# Reading a nanobody interface on a bacterial toxin

The starting design is a nanobody that sits across a helix and a strand of its target, the cytotoxic translational repressor of a bacterial toxin-antitoxin stability system. Nothing here has been measured: the structures and all effects on binding are computed predictions.

Target sequence: MKRKVLLRNNKVKASVLKLPEDVRAAFYLLAKEIEITGPVRGNWPNYSKLGKKGVHHCHLKKGKPTYVAIWKEEKEDKERVVFFEYVGTHEGANYDLYK

Starting nanobody: QVQLQESGGGLVQAGGSLRLSCAASGFTHRPNLIGWYRQAPGKEREFVAAIVGESRLVYADSVKGRFTISRDNAKNTVYLQMNSLKPEDTAVYYCAALDIEGLEIRFYWGQGTQVTVSS

Predicted structure:
Amino acid sequence: MKRKVLLRNNKVKASVLKLPEDVRAAFYLLAKEIEITGPVRGNWPNYSKLGKKGVHHCHLKKGKPTYVAIWKEEKEDKERVVFFEYVGTHEGANYDLYK
Amino acid sequence: QVQLQESGGGLVQAGGSLRLSCAASGFTHRPNLIGWYRQAPGKEREFVAAIVGESRLVYADSVKGRFTISRDNAKNTVYLQMNSLKPEDTAVYYCAALDIEGLEIRFYWGQGTQVTVSS
Repeated sequence: MKRKVLLRNNKVKASVLKLPEDVRAAFYLLAKEIEITGPVRGNWPNYSKLGKKGVHHCHLKKGKPTYVAIWKEEKEDKERVVFFEYVGTHEGANYDLYK
Repeated sequence: QVQLQESGGGLVQAGGSLRLSCAASGFTHRPNLIGWYRQAPGKEREFVAAIVGESRLVYADSVKGRFTISRDNAKNTVYLQMNSLKPEDTAVYYCAALDIEGLEIRFYWGQGTQVTVSS
């Protein structure tokens, strides 16, 4: 099973690179798990699906602030590809974009 | 071309120790993550330990206090010191790395080294 994992755009990439070190570590572990076992991560804090378009969400760190990741699995050129749509604070996330 | 090559596996009695090595080559910069995963017969590959970024060490709960990950930058080598080994630690151990290239998160795996812990 092939799962390519990408960042949606340079804004998401910049957000990952600006994460606190412990949050960025959690992000990398999440990305590796998605590559190995797929986009459903029920073992992660506050994991849920968003909307009906195969969009997934979990917490990377609780507290002040809470950090979250949002990702979507898509089919491109007969491959399953996972895009990180948002990585950052819960307060900065626009969940309406993922309905 | 990035290459990861593991060594140091073998057969050891319960309670014993082994040190695994991962020779890393072909990286133009420090990978965002480098570390170890393992796969026991009939199980999925699972996380063991990693170095994230410059110096952050992360361990799976099942190995905390028994395993130590370290790096020798001069030799481009990552080590896993495994102490107080249990039969449950029996697995193929894989060196693994993650790097961000453009917008892609690239994943690298070694070929694996067998660790067998006898009771």

Residues are numbered sequentially along each chain, with no antibody numbering scheme.

The nanobody's CDR3 loop runs beside the target strand, where L103 and I105 form backbone hydrogen bonds with target L7 and V5, respectively. The I105 side chain reaches into a hydrophobic patch of target V5, L7, F27, A31 and F84, while F107 lies against target V5, A31, K32 and E35.

On the helix, target Y28 is surrounded by nanobody N32, L33, V52, L98 and I100. Framework residues Y37, F47 and W109 together cover target L29, K32 and I36, and R56 in CDR2 meets target E21 and D22.

## L33V

What happens when L33V shortens a hydrophobic side chain in CDR1? Predicted affinity stays about the same. Leucine and valine both rest against target Y28, so the extra carbon appears to add little. The starting design remains the incumbent, the best so far and the one each new variant is compared with.

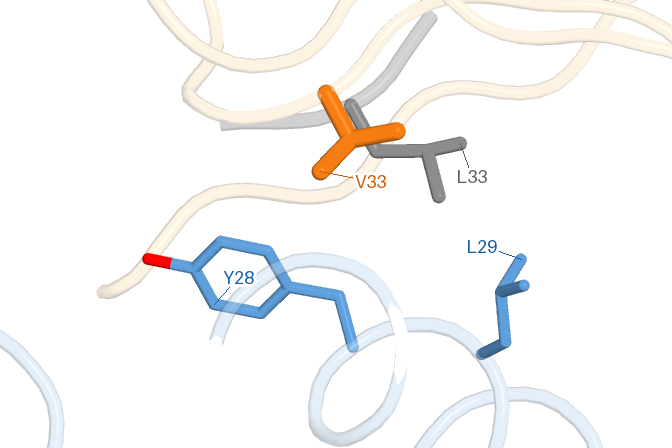
L33V beside target Y28 and L29, with the old side chain in gray, the new one in orange and target residues in blue. These views use one predicted model apiece and draw its polar contacts as dashes; the text goes by what most predictions agree on, which may be fewer bonds.

## L103F/E104G

How does CDR3 respond to L103F/E104G, which adds a ring and removes the neighboring side chain? The variant scores below the incumbent. F103 keeps the backbone bond to target L7 but loses leucine's packing against target L7 and K13. G104 gives up glutamate's contact with target K4 and only grazes V5 and L6 on that strand. Either loss could matter, as could glycine's flexibility.

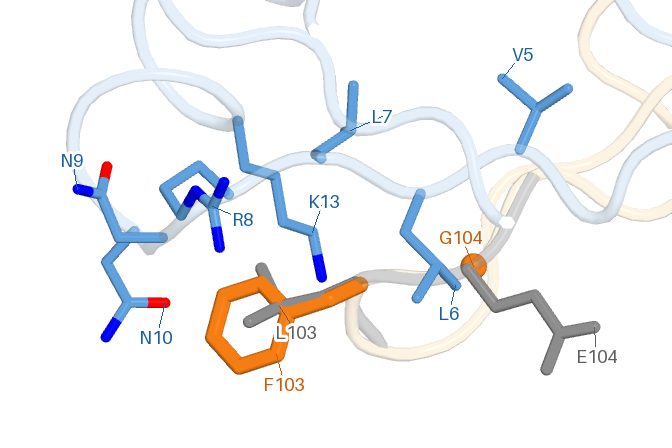
L103F/E104G along target V5 through N10, with K13.

## R56K/G102D

What comes of R56K/G102D, exchanging basic residues in CDR2 and adding an acid to CDR3? Predicted affinity is higher, and both mutations enter the incumbent.

The contacts offer no clear reason. K56 touches target E21, where arginine touches both E21 and D22, and D102 keeps glycine's backbone hydrogen bond to target K13. Framework R45 also comes near the like charge of target K2. This variant alone cannot credit either mutation.

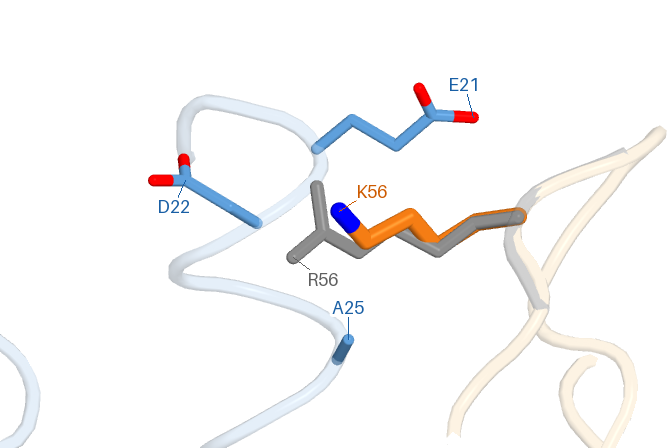
R56K near target E21, D22 and A25.

## F107Y

Does it matter if F107Y adds a hydroxyl to this CDR3 ring? It does: predicted affinity is lower. Tyrosine retains the contacts with target V5, A31, K32 and E35 and adds a hydrogen bond to the A31 backbone. Elsewhere, nanobody Y37 loses target I36, and nanobody R45 is no longer near target K2. The new bond may not repay the cost of accommodating a polar group.

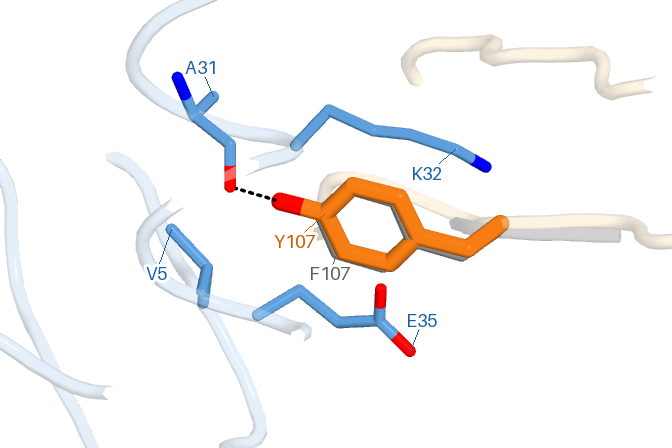
F107Y among target V5, A31, K32 and E35.

## L98R/F107L

What if L98R/F107L introduces a charge and removes a ring in CDR3? This variant scores far below the incumbent. Beforehand, L98 lies on target Y28 and F107 bridges the target's strand and helix. Afterward, the nanobody cannot be placed reliably, so there are no new contacts to interpret. Disrupted hydrophobic packing is plausible at either position.

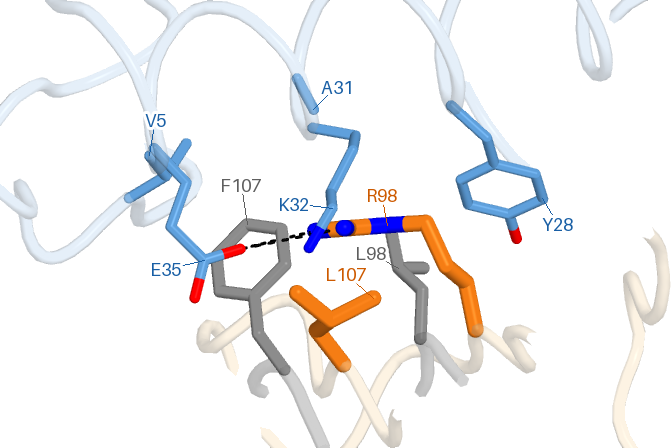
L98R/F107L with target V5, Y28, A31, K32 and E35.

## L103Q

How does a polar amide fare in CDR3 with L103Q? Predicted affinity comes out lower. Glutamine keeps the backbone bond to target L7 and the packing against target N9, but trades leucine's packing on target N10 and K13 for a hydrogen bond to N10. Nanobody I100 picks up target K13. Nonpolar contact may be worth more here than a bond that water could also supply.

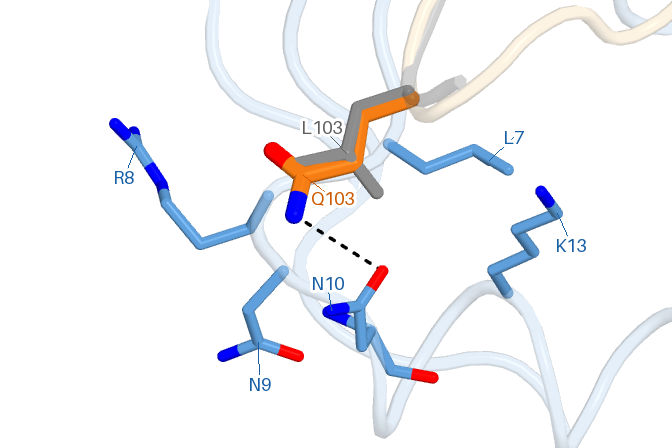
L103Q beside target L7, R8, N9, N10 and K13.

## I105F

What does I105F do by replacing a branched CDR3 side chain with a ring? It scores above the incumbent and is carried forward. The backbone bond to target V5 persists. Where the incumbent's isoleucine contacts target V5, L7, F27 and F84, phenylalanine also reaches L6 and A31, and nanobody E104 gains target L6 as well. The larger side chain probably fills the hydrophobic space between strand and helix more completely.

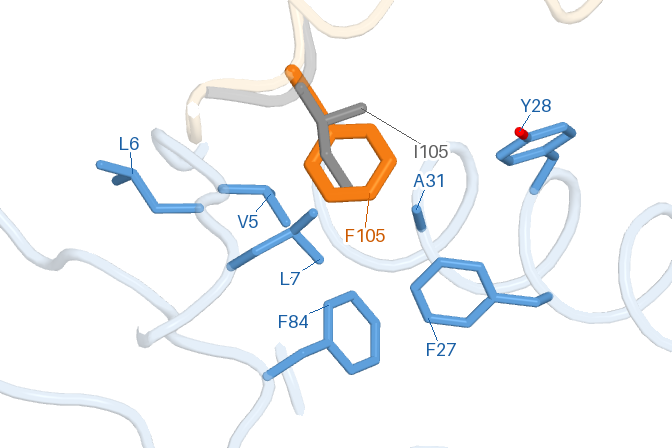
I105F among target V5, L6, L7, F27, Y28, A31 and F84.

## F105V

And if F105V puts a small, strand-favoring residue at the same position? Predicted affinity is lower. Valine preserves the backbone bond and still touches target V5 and L7, but no longer reaches L6, F27, A31 or F84. Nanobody I100 also loses target Y28. Strand pairing apparently cannot make up for a partly empty pocket.

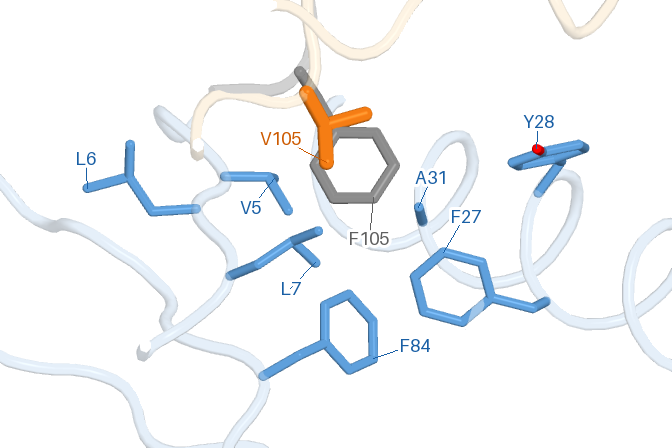
F105V with target V5, L6, L7, F27, A31 and F84.

## F105Y

How does F105Y compare, keeping the ring and adding a hydroxyl? It scores far below the incumbent. Tyrosine holds the backbone bond and the contacts with target V5, L7, F27 and A31, but exchanges target L6 and F84 for Y28. A likely explanation is that the hydroxyl must shed water without finding a hydrogen-bond partner in the pocket. F105 stays.

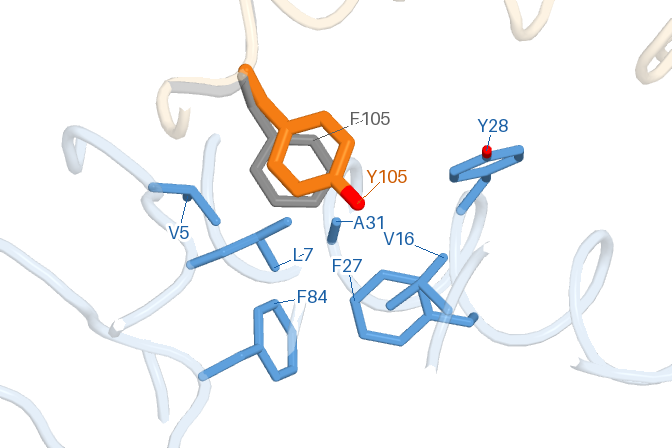
F105Y among target V5, L7, V16, F27, Y28, A31 and F84.

## L98G/E104R

What follows when L98G/E104R removes one CDR3 side chain and reverses another's charge? Predicted affinity is much lower. L98 contacts target Y28 and K32, whereas glycine scarcely brushes Y28. R104 loses glutamate's contact with target L6 and sets a positive charge beside target K4.

The whole nanobody shifts. Its Y37 and F47 lose target K32, I36 and L29, while its N32, L33 and Y37 find new contacts at target R24 or A25. Lost packing and charge repulsion may both contribute.

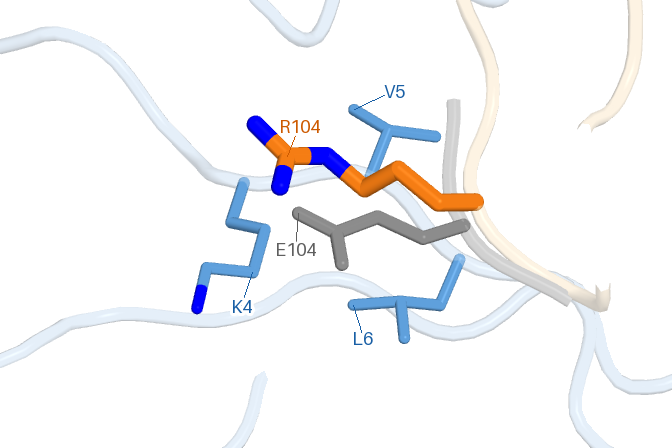
E104R beside target K4, V5 and L6.

## V52W

What is the effect of V52W, which brings a broad aromatic surface to CDR2? The variant scores far below the incumbent. Valine sits against target A25 and Y28, and tryptophan touches these plus E21 and R24. The wider reach does not itself explain the drop, though the bulky ring may keep the nanobody from seating closely on the helix.

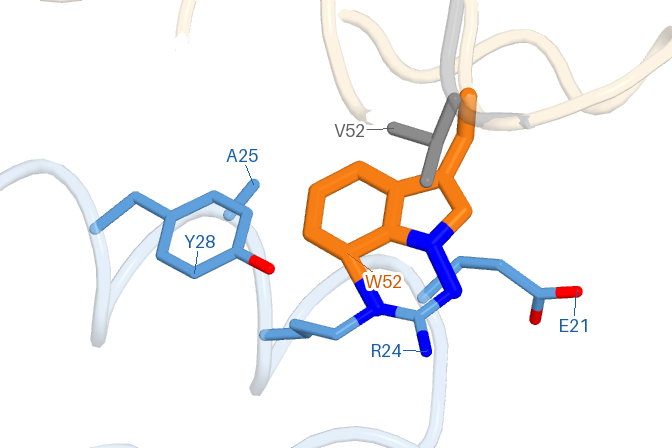
V52W near target E21, R24, A25 and Y28, with the old binder laid onto the new pose.

## D102Y/L103Y

Where do adjacent CDR3 tyrosines, D102Y/L103Y, leave the design? Its predicted affinity is lower. Y102 maintains the backbone bond to target K13. Y103 retains leucine's contacts with target L7, N9, N10 and K13 and adds a hydrogen bond to N10. These contacts leave the result unexplained, and the effects of added bulk and lost charge cannot be separated.

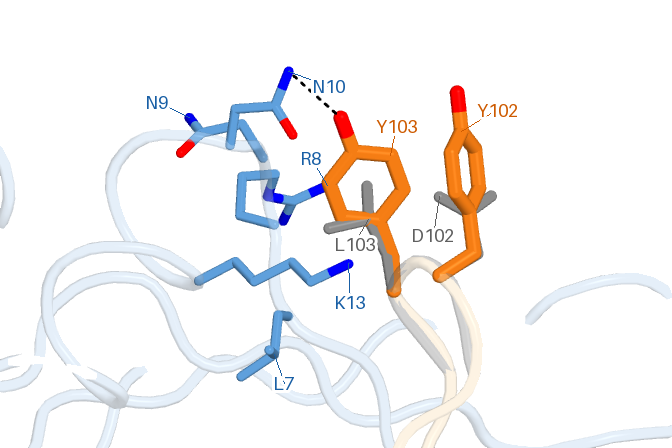
D102Y/L103Y beside target L7, R8, N9, N10 and K13.

## K56Y

What happens when K56Y trades a CDR2 charge for an aromatic ring? Predicted affinity is higher, making this variant the incumbent. Lysine, in this comparison, lies against target E21 and D22, and tyrosine keeps both while adding target A25. Although the acidic neighbors might suggest a basic partner, a flat ring covering more of the helix seems to serve better.

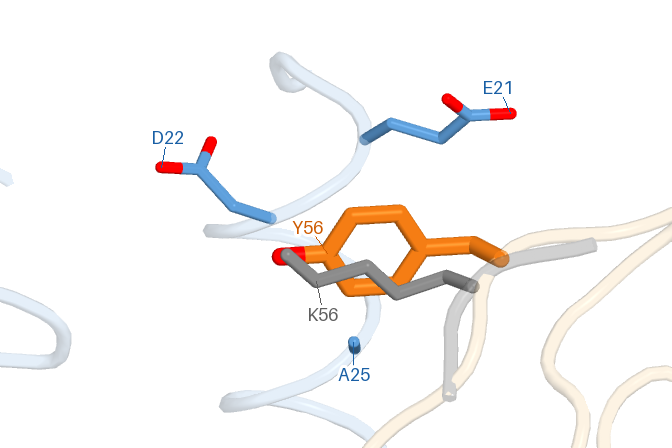
K56Y against target E21, D22 and A25.

## F107L

How does F107L fare on its own, leaving this CDR3 position hydrophobic but smaller? It scores far below the incumbent. Leucine still meets target K32 and E35 but loses V5 and A31, suggesting that phenylalanine's reach is needed to span strand and helix. This mutation could account for the L98R/F107L result, though that does not show L98R to be harmless.

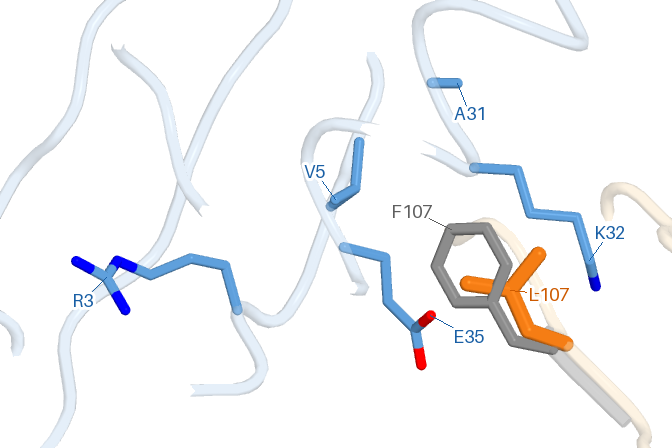
F107L with target R3, V5, A31, K32 and E35.

## D102G

What does D102G change by restoring the starting glycine in CDR3? Predicted affinity hardly moves, and D102 is retained. Both residues bond to target K13 through the backbone, which requires no side chain. This hints that R56K supplies the gain in R56K/G102D, although the surrounding design now differs.

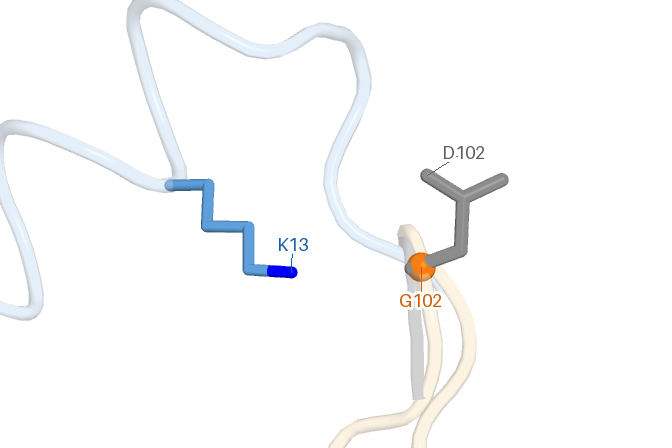
D102G beside target K13.

## D102E

Does lengthening the same acid with D102E make a difference? The variant scores about level with the incumbent, which stays. Glutamate makes the same backbone bond to target K13 as aspartate, and its longer reach brings no new contact.

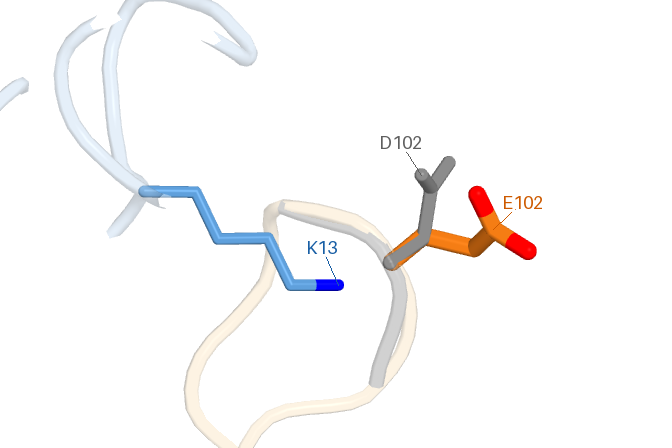
D102E beside target K13.

## N32M/L98W

What about N32M/L98W, placing larger hydrophobic residues in CDR1 and CDR3? Predicted affinity is far lower. Methionine touches target Y28 but lacks asparagine's hydrogen bond to it. W98 keeps leucine's contact with target Y28 and also meets K32, yet nanobody I100 loses target Y28 and F105 loses target L6. The missing bond, crowding by tryptophan, or both could be responsible.

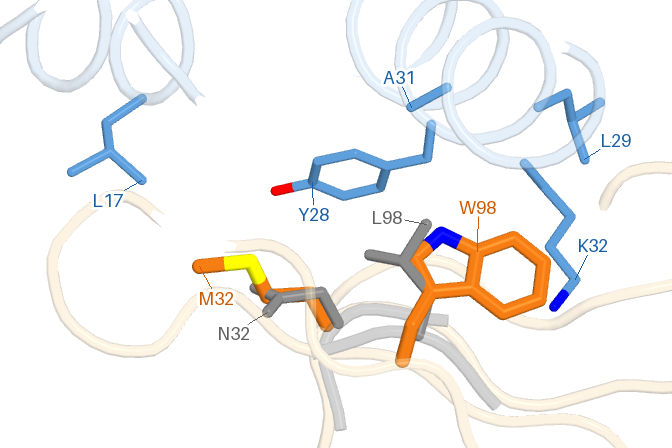
N32M/L98W near target L17, Y28, L29, A31 and K32.

## Y56F/D99T

How does the design take Y56F/D99T, removing a CDR2 hydroxyl and a CDR3 charge? Predicted affinity is essentially unchanged, so neither mutation is kept. F56 covers target E21, D22 and A25 just as tyrosine does, and neither D99 nor T99 makes lasting contact with the target. Unless the two effects cancel, the ring appears to be what counts at position 56.

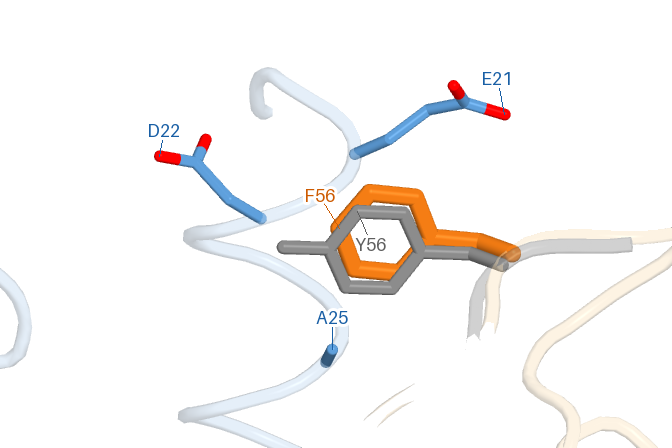
Y56F against target E21, D22 and A25.

## L103V

What does trimming a CDR3 leucine with L103V do? The variant scores on a par with the incumbent and does not replace it. Valine keeps the backbone bond to target L7 and the packing against L7 and N9, while letting go of target N10 and K13. Those contacts therefore seem dispensable, and the cost of L103Q may owe more to polarity than to lost packing.

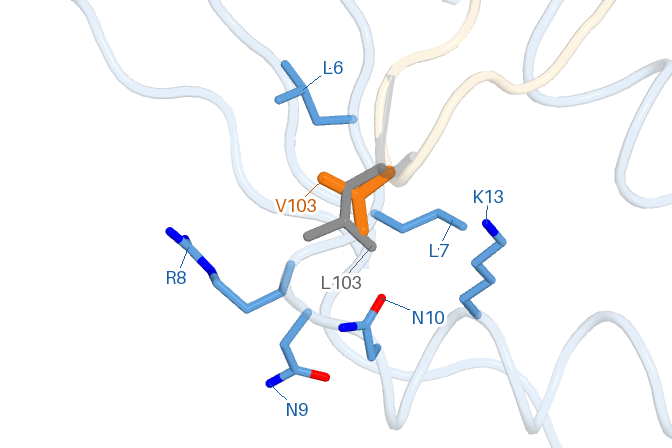
L103V along target L6 through N10, with K13.

## R56Y/G102D/I105F

The best design of the series differs from the start by R56Y/G102D/I105F. Its predicted affinity is far higher than the starting nanobody's, and its interface is modelled with confidence.

Final nanobody: QVQLQESGGGLVQAGGSLRLSCAASGFTHRPNLIGWYRQAPGKEREFVAAIVGESYLVYADSVKGRFTISRDNAKNTVYLQMNSLKPEDTAVYYCAALDIEDLEFRFYWGQGTQVTVSS

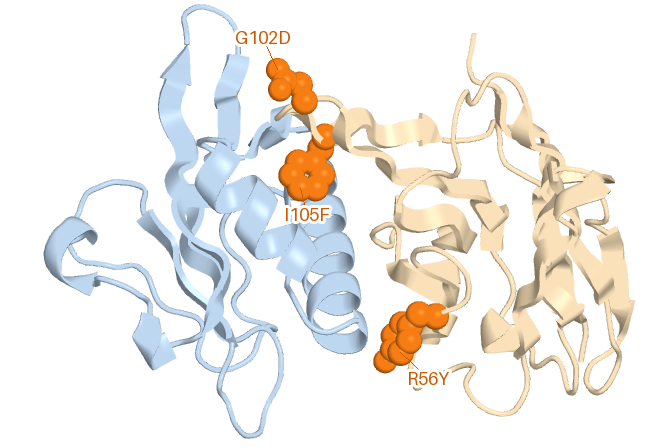
The whole final complex, with the target in pale blue, the nanobody in pale orange and the side chains of R56Y/G102D/I105F as orange spheres.

The predictions favor a binder whose CDR3 pairs its backbone with target V5 and L7 and presents phenylalanine at both 105 and 107. F105 fills the pocket lined by target F27 and F84, while F107 links the strand to the helix. At both positions, smaller aliphatic residues and tyrosine score below phenylalanine.

Along the target helix, they favor an aromatic ring at binder position 56 and compact valine over tryptophan at 52. Binder N32 and L98 are best retained around target Y28, and E104 beside target K4, although that evidence comes only from paired mutations. Position 103 suits a modest aliphatic residue, position 33 accepts leucine or valine, and position 102 accepts glycine or either acid.

The changes to avoid are those that underfill the hydrophobic patch, put polar groups at binder positions 103, 105 or 107, or add bulk around target Y28. At 103 and 107, even variants that gain a hydrogen bond have lower predicted affinity, so a well-fitting nonpolar side chain is the favored choice.